# Reshaping a nanobody against a putative HIRAN domain protein

The starting design is a nanobody (VHH) with this sequence: QVQLVESGGGLVQAGGSLRLSCAASGRTSSLYAMGWFRQAPGKERESVAAILLVTGDTHYADSVKGRFTISRDNSKNTVYLQMNSLKPEDTAVYYCAAANSTNFTDEESYKYWGQGTQVTVSS

Its target is a putative HIRAN domain containing protein from a viral metagenome: MVEERKALYEFHVAGVQHHKLHTCIEEIKVGDILTLTSEPTNRFDPNAVRVEFESINQDSGIMLGYVPAAKGDYSTKVSAAMMTRRLRCEVLELNPEAKTWEQLKVGIFDEDEVPPGN

Predicted starting complex, target first:
């Protein structure tokens, strides 16, 4: 039996209405892997983590939003885990017609349980 | 940003074998899955085989199970398709594709595509 993977965290990406999710939402599919990038220079949250999409049409990632800092304390948890582990950020749900705080749900998985590449 | 180059196609008699290779270059560190698709003249493109690069999990079309084997060499960013017991109905252009997604059985997940290599199986 293939062991089911269990996310360390699940949450909706924060602030998507202020960034570029709307430019690429039709390109994103459930199962797509997004890039997490620490933003320690963020004046409002030193634990901020950017969530970015790698489009085939661009050389750099498209900013989608942030790991949420509010209830659940996910920005702190994710930024800390990134220091010691390899993480995978995977699209779990994509709801373009939902309210902005419900449009993009992701799971954070620990890749150290499943080593990258052979 | 990611380029895929297929090789190994050609003409072979029914019952014969071919091995296709697909080398990935560019920003390959984000690739999570690779696969082979094929398109015969006048038909829709169809999935043949796919593999998750991290876990090695594979998927095959029913029409090729037991005859085709997909494998990977992550040190070379290359996947292979070993095609045995070839039949005339395997004649098609074979495309390598890659995805940054765990959903490796869905063609829509594959965003990077090679130019294709012709496989012709004569009776």
């Amino acid at each position: 039996m293939v062991e089911e993977r269990k996310a360390l965290y699940e949450f909706h990406v924060a602030g998507v209405q202020h960034h570029k999710l709307h430019t690429c939402i039709e390109e994103i599919k459930v199962g797509d892997i997004l890039t997490l990038t620490s933003e320690p220079t963020n004046r409002f949250d030193p634990n901020a983590v950017r969530v970015e999409f790698e489009s085939i049409n661009q050389d750099s990632g498209i900013m989608l939003g942030y790991v949420p800092a509010a209830k659940g304390d996910y920005s702190t948890k994710v930024s800390a885990a990134m220091m010691t582990r390899r993480l995978r950020c995977e699209v779990l749900e994509l709801n373009p017609e939902a309210k902005t705080w419900e449009q993009l749900k992701v799971g954070i998985f620990d890749e150290d349980e499943v080593p990258p590449g052979n | 940003q990611v380029q895929l180059v297929e090789s190994g196609g050609g003409l072979v008699q029914a019952g014969g074998s071919l091995r296709l290779s697909c080398a990935a270059s560019g920003r390959t560190s984000s690739l999570y899955a690779m696969g082979w698709f094929r398109q015969a003249p006048g038909k829709e493109r169809e999935s043949v085989a796919a593999i998750l690069l991290v876990t090695g999990d594979t998927h095959y079309a029913d029409s090729v199970k037991g005859r085709f084997t997909i494998s990977r060499d992550n040190s070379k960013n290359t996947v292979y398709l070993q095609m045995n017991s070839l039949k005339p109905e395997d004649t098609a252009v074979y495309y390598c594709a890659a995805a940054n997604s765990t959903n490796f059985t869905d063609e829509e997940s594959y965003k990077y595509w090679g130019q294709g290599t012709q496989v012709t199986v004569s009776s």

Residues are numbered sequentially along each chain, without an antibody numbering scheme. All structures and binding effects here are computed rather than measured, and they may be mistaken.

The binder's CDR3 loop lies along a target strand, where Asn100 and Thr102 form backbone-to-backbone hydrogen bonds with target Ile33 and Gly31. Further along CDR3, Lys111 and Tyr112 rest against target Ile56. In CDR1, Tyr32 hydrogen-bonds to target Arg88 and Glu111, while Arg27 forms a salt bridge with target Glu54. Each step tests replacements in the working design, the best one so far.

## 1. Ser30Lys

Binder Ser30, in CDR1, only grazes target Glu54. If it became lysine, would binding suffer?

Prediction: No, binding should improve, and Ser30Lys enters the working design. The lysine hydrogen-bonds to target Thr35, probably because its longer side chain spans a gap that serine cannot.

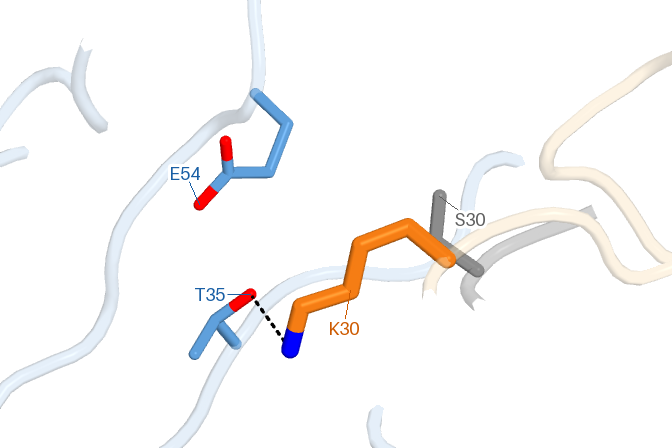
Ser30Lys near target Thr35 and Glu54, with the old side chain gray, the new one orange and target residues blue. Dashes in these pictures mark polar contacts in a single prediction; the description keeps to bonds found in a majority of the models.

## 2. Thr102Ile

Besides its backbone bond, binder Thr102 lies against target Arg88 and Glu90 and hydrogen-bonds to the latter. Would isoleucine hurt how the binder sticks?

Prediction: No, it is expected to help, and Thr102Ile is kept. The bond to Glu90 goes, but isoleucine retains the other contacts and adds packing against target Gly31. The carbon stretches of these charged target side chains may suit a nonpolar neighbor. Elsewhere, binder Lys30 loses its bond to target Thr35.

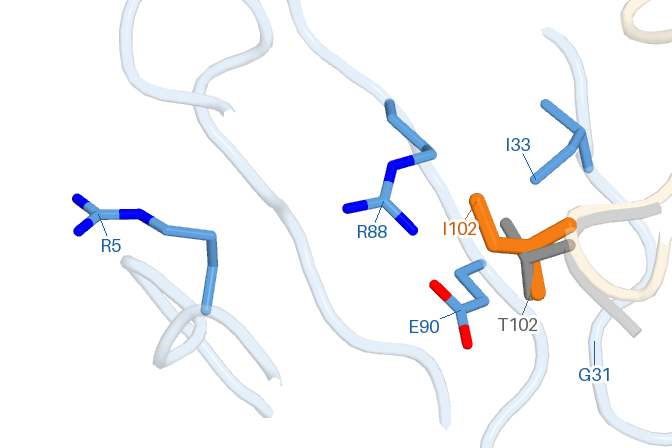
Thr102Ile among target Gly31, Ile33, Arg88 and Glu90.

## 3. Arg27Phe and Ser101Asp

Binder Arg27 pairs with target Glu54 and touches Asp59 and Ser60, while Ser101 in CDR3 hydrogen-bonds to the backbone of target Gly31. Could phenylalanine and aspartate, respectively, give a tighter hold?

Prediction: No, the computed hold is far looser, with no reliable pose, and neither is kept. Removing a positive charge and adding a negative one may suit this acidic surface poorly, though the two effects cannot be separated.

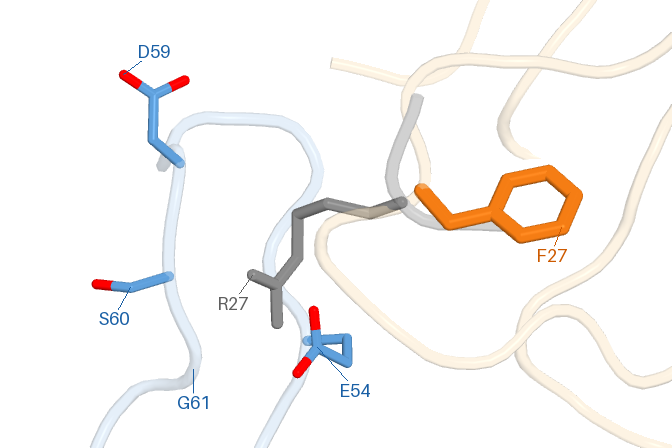
Arg27Phe laid onto the earlier pose, near target Glu54, Asp59 and Ser60.

## 4. Asp57Tyr and Ile102Pro

Binder Asp57, in CDR2, has no lasting target contact, whereas Ile102 bonds to the backbone of target Gly31. Is a colleague right that tyrosine at 57 with proline at 102 would bind more poorly?

Prediction: Yes, predicted binding is much poorer, no convincing pose emerges, and both are dropped. Proline lacks a backbone NH and could disrupt the pairing with the strand, although the tyrosine may also contribute.

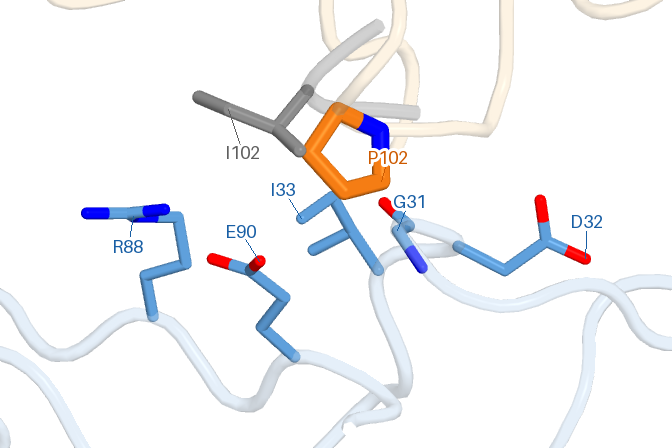
Ile102Pro laid onto the earlier pose, near target Gly31, Arg88 and Glu90.

## 5. Tyr32Ile and Thr55Ser

Binder Tyr32 sits against target Ile33, Arg88 and Glu111, hydrogen-bonding to the last two, and Thr55 in CDR2 brushes that same glutamate. If they became isoleucine and serine, would binding suffer?

Prediction: Yes, modelled binding suffers greatly, the binder's placement is uncertain, and the pair is discarded. Losing the aromatic ring is a plausible cause, but neither replacement is tested alone.

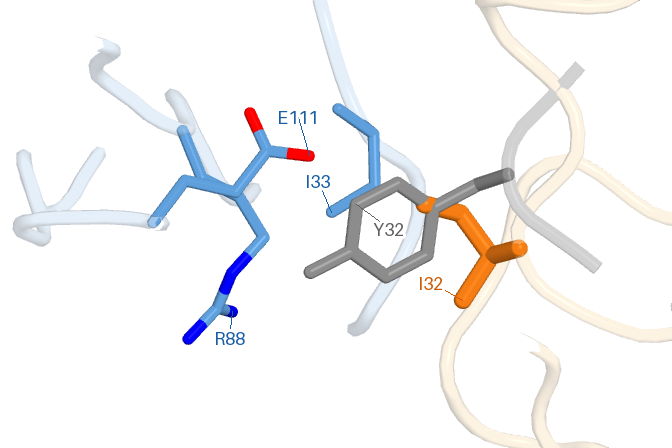
Tyr32Ile beside target Ile33, Arg88 and Glu111.

## 6. Asn100Asp

Binder Asn100 holds the backbone of target Ile33 through both its own backbone and its side chain. Would aspartate hurt how the binder sticks?

Prediction: Yes, it is predicted to hurt badly, leaving no trustworthy pose, so Asn100 stays. Aspartate is similar in shape, but its side chain cannot donate a hydrogen bond, and nearby target Asp32 and Glu54 probably repel its charge.

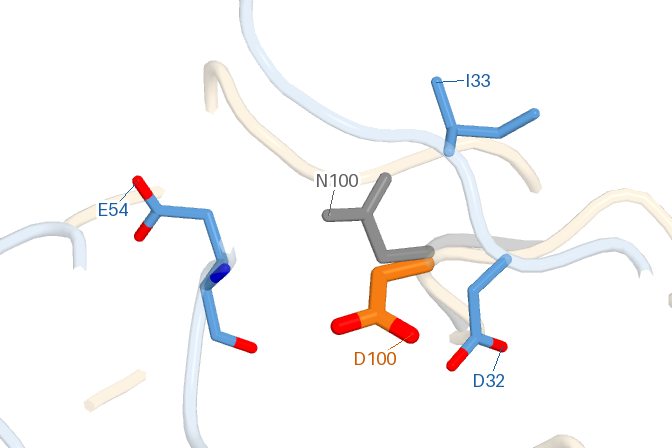
Asn100Asp laid onto the earlier pose, near target Asp32, Ile33 and Glu54.

## 7. Ala98Arg

Binder Ala98, at the base of CDR3, makes no regular contact with the target. Could arginine tighten the hold?

Prediction: No, a looser hold is expected, and Ala98 remains. Arginine forms a salt bridge with target Glu54, but the binder shifts, and its Gln1 and Lys30 lose contact with target Gln58 and Glu54, respectively. Making room for the large side chain may cost more than the bridge returns.

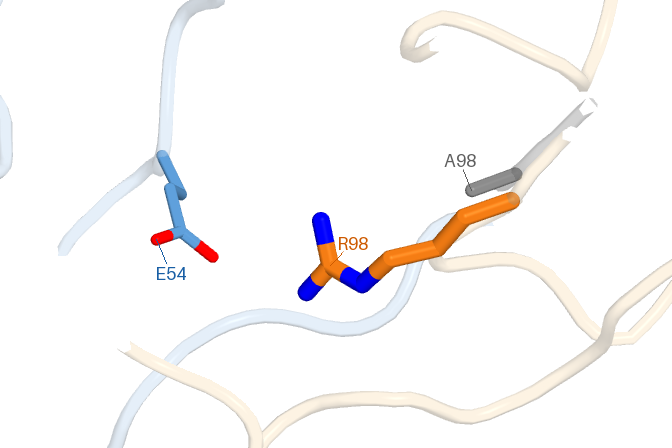
Ala98Arg with target Glu54.

## 8. Tyr32Trp and Leu52Phe

Binder Tyr32 still lies against target Ile33, Arg88 and Glu111, while Leu52 in CDR2 has no steady partner. Is it true that tryptophan at 32 with phenylalanine at 52 would bind more poorly?

Prediction: No, computed binding is stronger, and both join the working design. Tryptophan keeps tyrosine's packing partners without its hydrogen bonds, and phenylalanine reaches target Ile33 and Pro115. Binder Val54 and Thr55 also settle against target Asp112. Fuller nonpolar coverage around Ile33 may explain the gain, which belongs to the pair jointly.

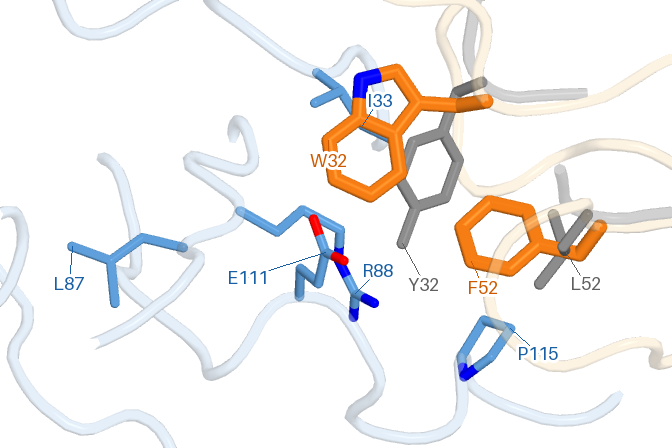
Tyr32Trp and Leu52Phe around target Ile33, Arg88, Glu111 and Pro115.

## 9. Lys30Arg

Binder Lys30 now forms a salt bridge with target Glu111, close to the positive charge of target Arg86. If it became arginine, would binding suffer?

Prediction: No, it should hold about steady, and the working design keeps lysine. Arginine meets the same attraction and the same like charge, which probably explains the similar result.

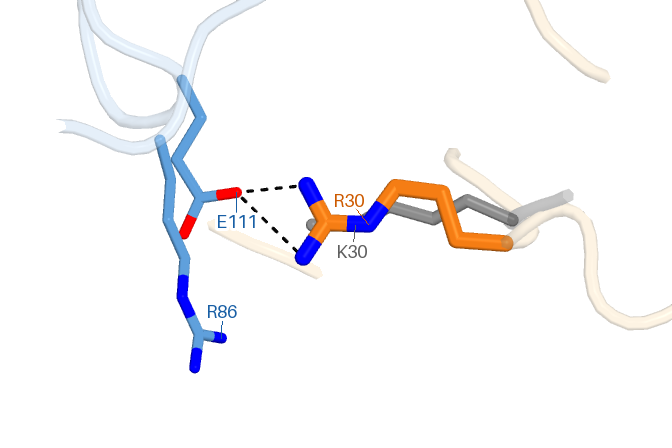
Lys30Arg near target Arg86 and Glu111.

## 10. Thr105Gly

Binder Thr105, in CDR3, hydrogen-bonds to Asn118 at the end of the target sequence. Would glycine hurt how the binder sticks?

Prediction: Yes, severely in the model, which finds no dependable pose, so threonine stays. Glycine removes the side chain and frees the backbone, possibly unsettling the shape of CDR3.

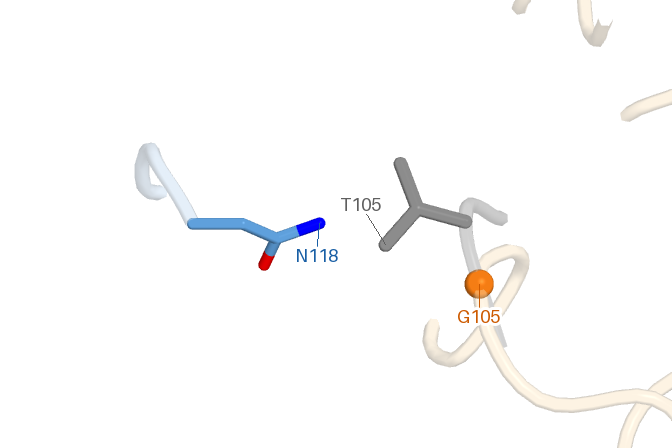
Thr105Gly laid onto the earlier pose, near target Asn118.

## 11. Thr105Tyr

Could tyrosine in place of binder Thr105, the hydrogen-bond partner of target Asn118, give a tighter hold?

Prediction: No, the predicted hold is much looser, and tyrosine is set aside. It leans on Asn118 and bonds instead to the backbone of target Pro116. These contacts do not explain so large a loss, though both variants at 105 suggest that the loop relies on threonine's compact, polar shape.

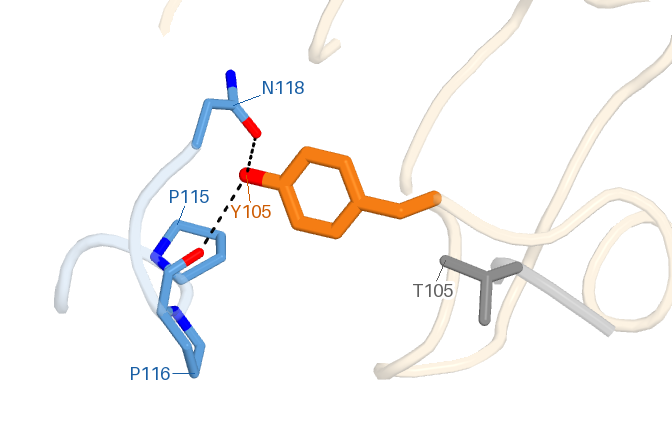
Thr105Tyr beside target Pro115, Pro116 and Asn118.

## 12. Ile102Leu

Binder Ile102 now nestles among target Gly31, Ile33, Arg88, Glu90, Pro115 and Pro116. Is a colleague right that leucine would bind more poorly?

Prediction: Yes, far more poorly by this computation, so Ile102 stays. Leucine preserves the backbone bond but loses packing against Gly31 and both prolines. Isoleucine, like the original threonine, branches next to the backbone, and that shape may matter as much as being nonpolar.

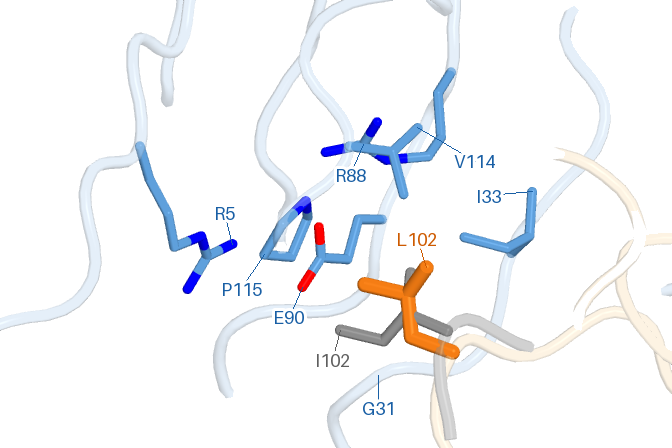
Ile102Leu among target Gly31, Ile33, Arg88, Glu90 and Pro115.

## 13. Tyr112Asp

Binder Tyr112, at the end of CDR3, rests on target Ile56. If it became aspartate, would binding suffer?

Prediction: Yes, expected binding drops sharply, and tyrosine is retained. Aspartate finds no stable contact, presumably being too short and charged to cover Ile56. CDR1 gains contacts around target Arg86, but CDR2 loses those with target Asp112 and Pro115.

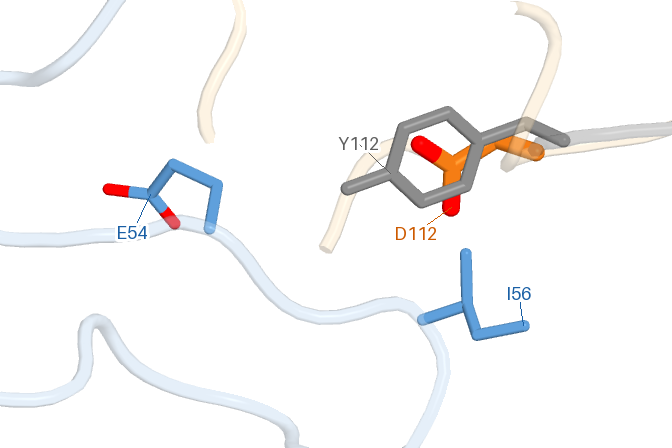
Tyr112Asp near target Glu54 and Ile56.

## 14. Phe52Ser

Binder Phe52 presses against target Ile33 and Pro115. Would serine hurt how the binder sticks?

Prediction: Yes, a large loss is predicted, and Phe52 stays. Serine makes no lasting contact, the pose moves, and binder Trp32 and Val54 part from target Glu111. The ring appears both to cover a nonpolar patch and to keep neighboring contacts aligned.

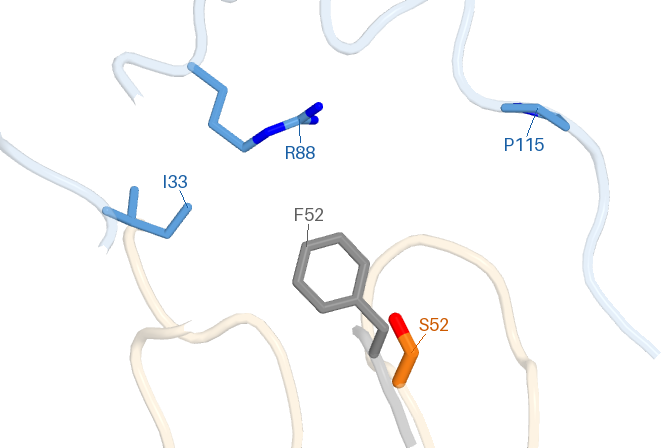
Phe52Ser near target Ile33, Arg88 and Pro115.

## 15. Thr28Ser and Ile102Gln

Binder Thr28, in CDR1, has no consistent target contact, while Ile102 fills the site bordered by target Gly31, Ile33 and Arg88. Could serine at 28 and glutamine at 102 tighten the hold?

Prediction: No, the modelled hold is far weaker, without a credible pose, and neither is adopted. Polar glutamine lacks isoleucine's branch near the backbone and probably fits poorly, although a contribution from Thr28Ser cannot be excluded.

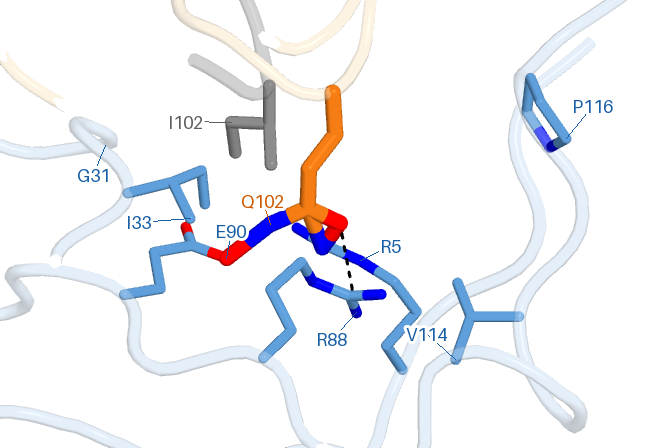
Ile102Gln among target Gly31, Ile33, Arg88 and Glu90.

## 16. Ser101Arg

Binder Ser101 hydrogen-bonds to the backbone of target Gly31. Is it true that the arginine variant would bind more poorly than the working design?

Prediction: Yes, computed binding is much worse and the pose is unresolved, so serine remains. Although target Glu27 and Asp32 offer opposite charges nearby, arginine may be too bulky where the two backbones meet.

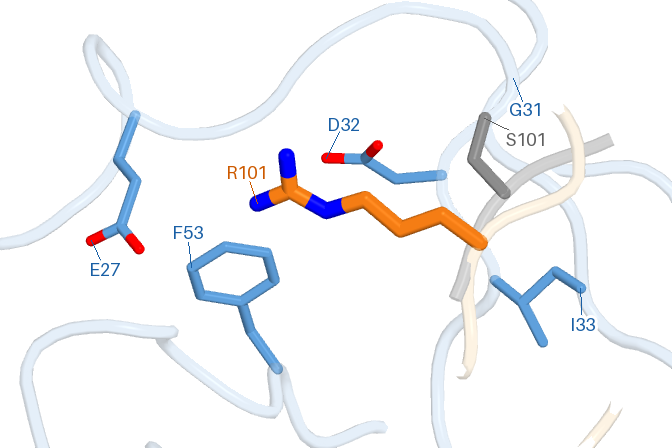
Ser101Arg near target Glu27, Gly31, Asp32 and Phe53.

## 17. Asn100His

Binder Asn100 pairs backbone to backbone with target Ile33. If it became histidine, would binding suffer?

Prediction: Yes, binding is expected to weaken, and asparagine is kept. Histidine preserves the backbone bond and touches target Glu54. Binder Glu108 and Lys111 gain hydrogen bonds, but Lys111 leaves target Ile56. This mixed exchange does not clearly explain the decline.

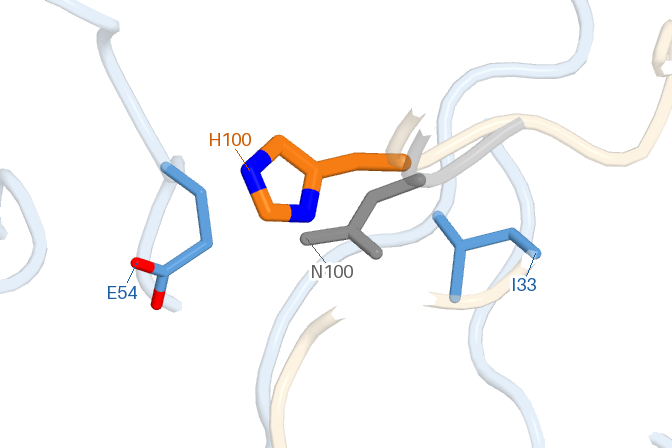
Asn100His beside target Ile33 and Glu54.

## What does this target want from a binder?

The best design overall carries Ser30Lys, Tyr32Trp, Leu52Phe and Thr102Ile. It has a confidently modelled interface and is predicted to bind far better than the start.

Its sequence is: QVQLVESGGGLVQAGGSLRLSCAASGRTSKLWAMGWFRQAPGKERESVAAIFLVTGDTHYADSVKGRFTISRDNSKNTVYLQMNSLKPEDTAVYYCAAANSINFTDEESYKYWGQGTQVTVSS

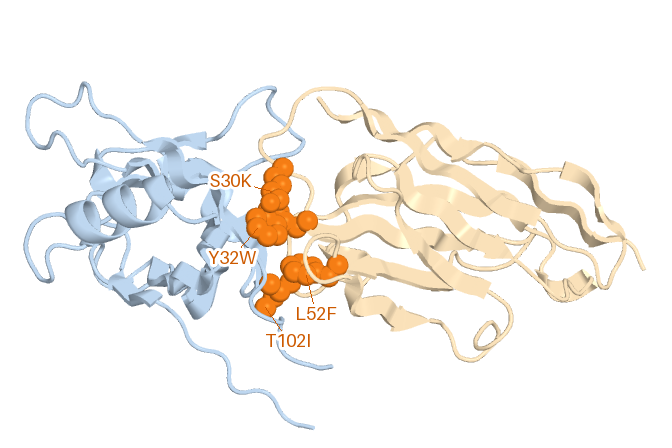
The whole final complex, with the target pale blue, the binder pale orange and side chains that differ from the start as orange spheres.

The predictions favor a CDR3 whose backbone pairs with target Gly31 and Ile33. On the binder, that stretch does best with asparagine at 100, small serine at 101 and nonpolar, beta-branched isoleucine at 102. Around it, they favor aromatic rings: Trp32 and Phe52 against target Ile33, and Tyr112 against target Ile56. Compact, polar threonine suits binder position 105, and lysine or arginine at 30 can pair with target Glu111.

The predictions argue against aspartate at binder positions 100 and 112, bulky arginine at 98 and 101, glycine or tyrosine at 105, and removing the ring at 52. Even leucine at 102 fares poorly. Despite the target's many charges, close shape matching and intact backbone bonds appear to count for more than an added salt bridge.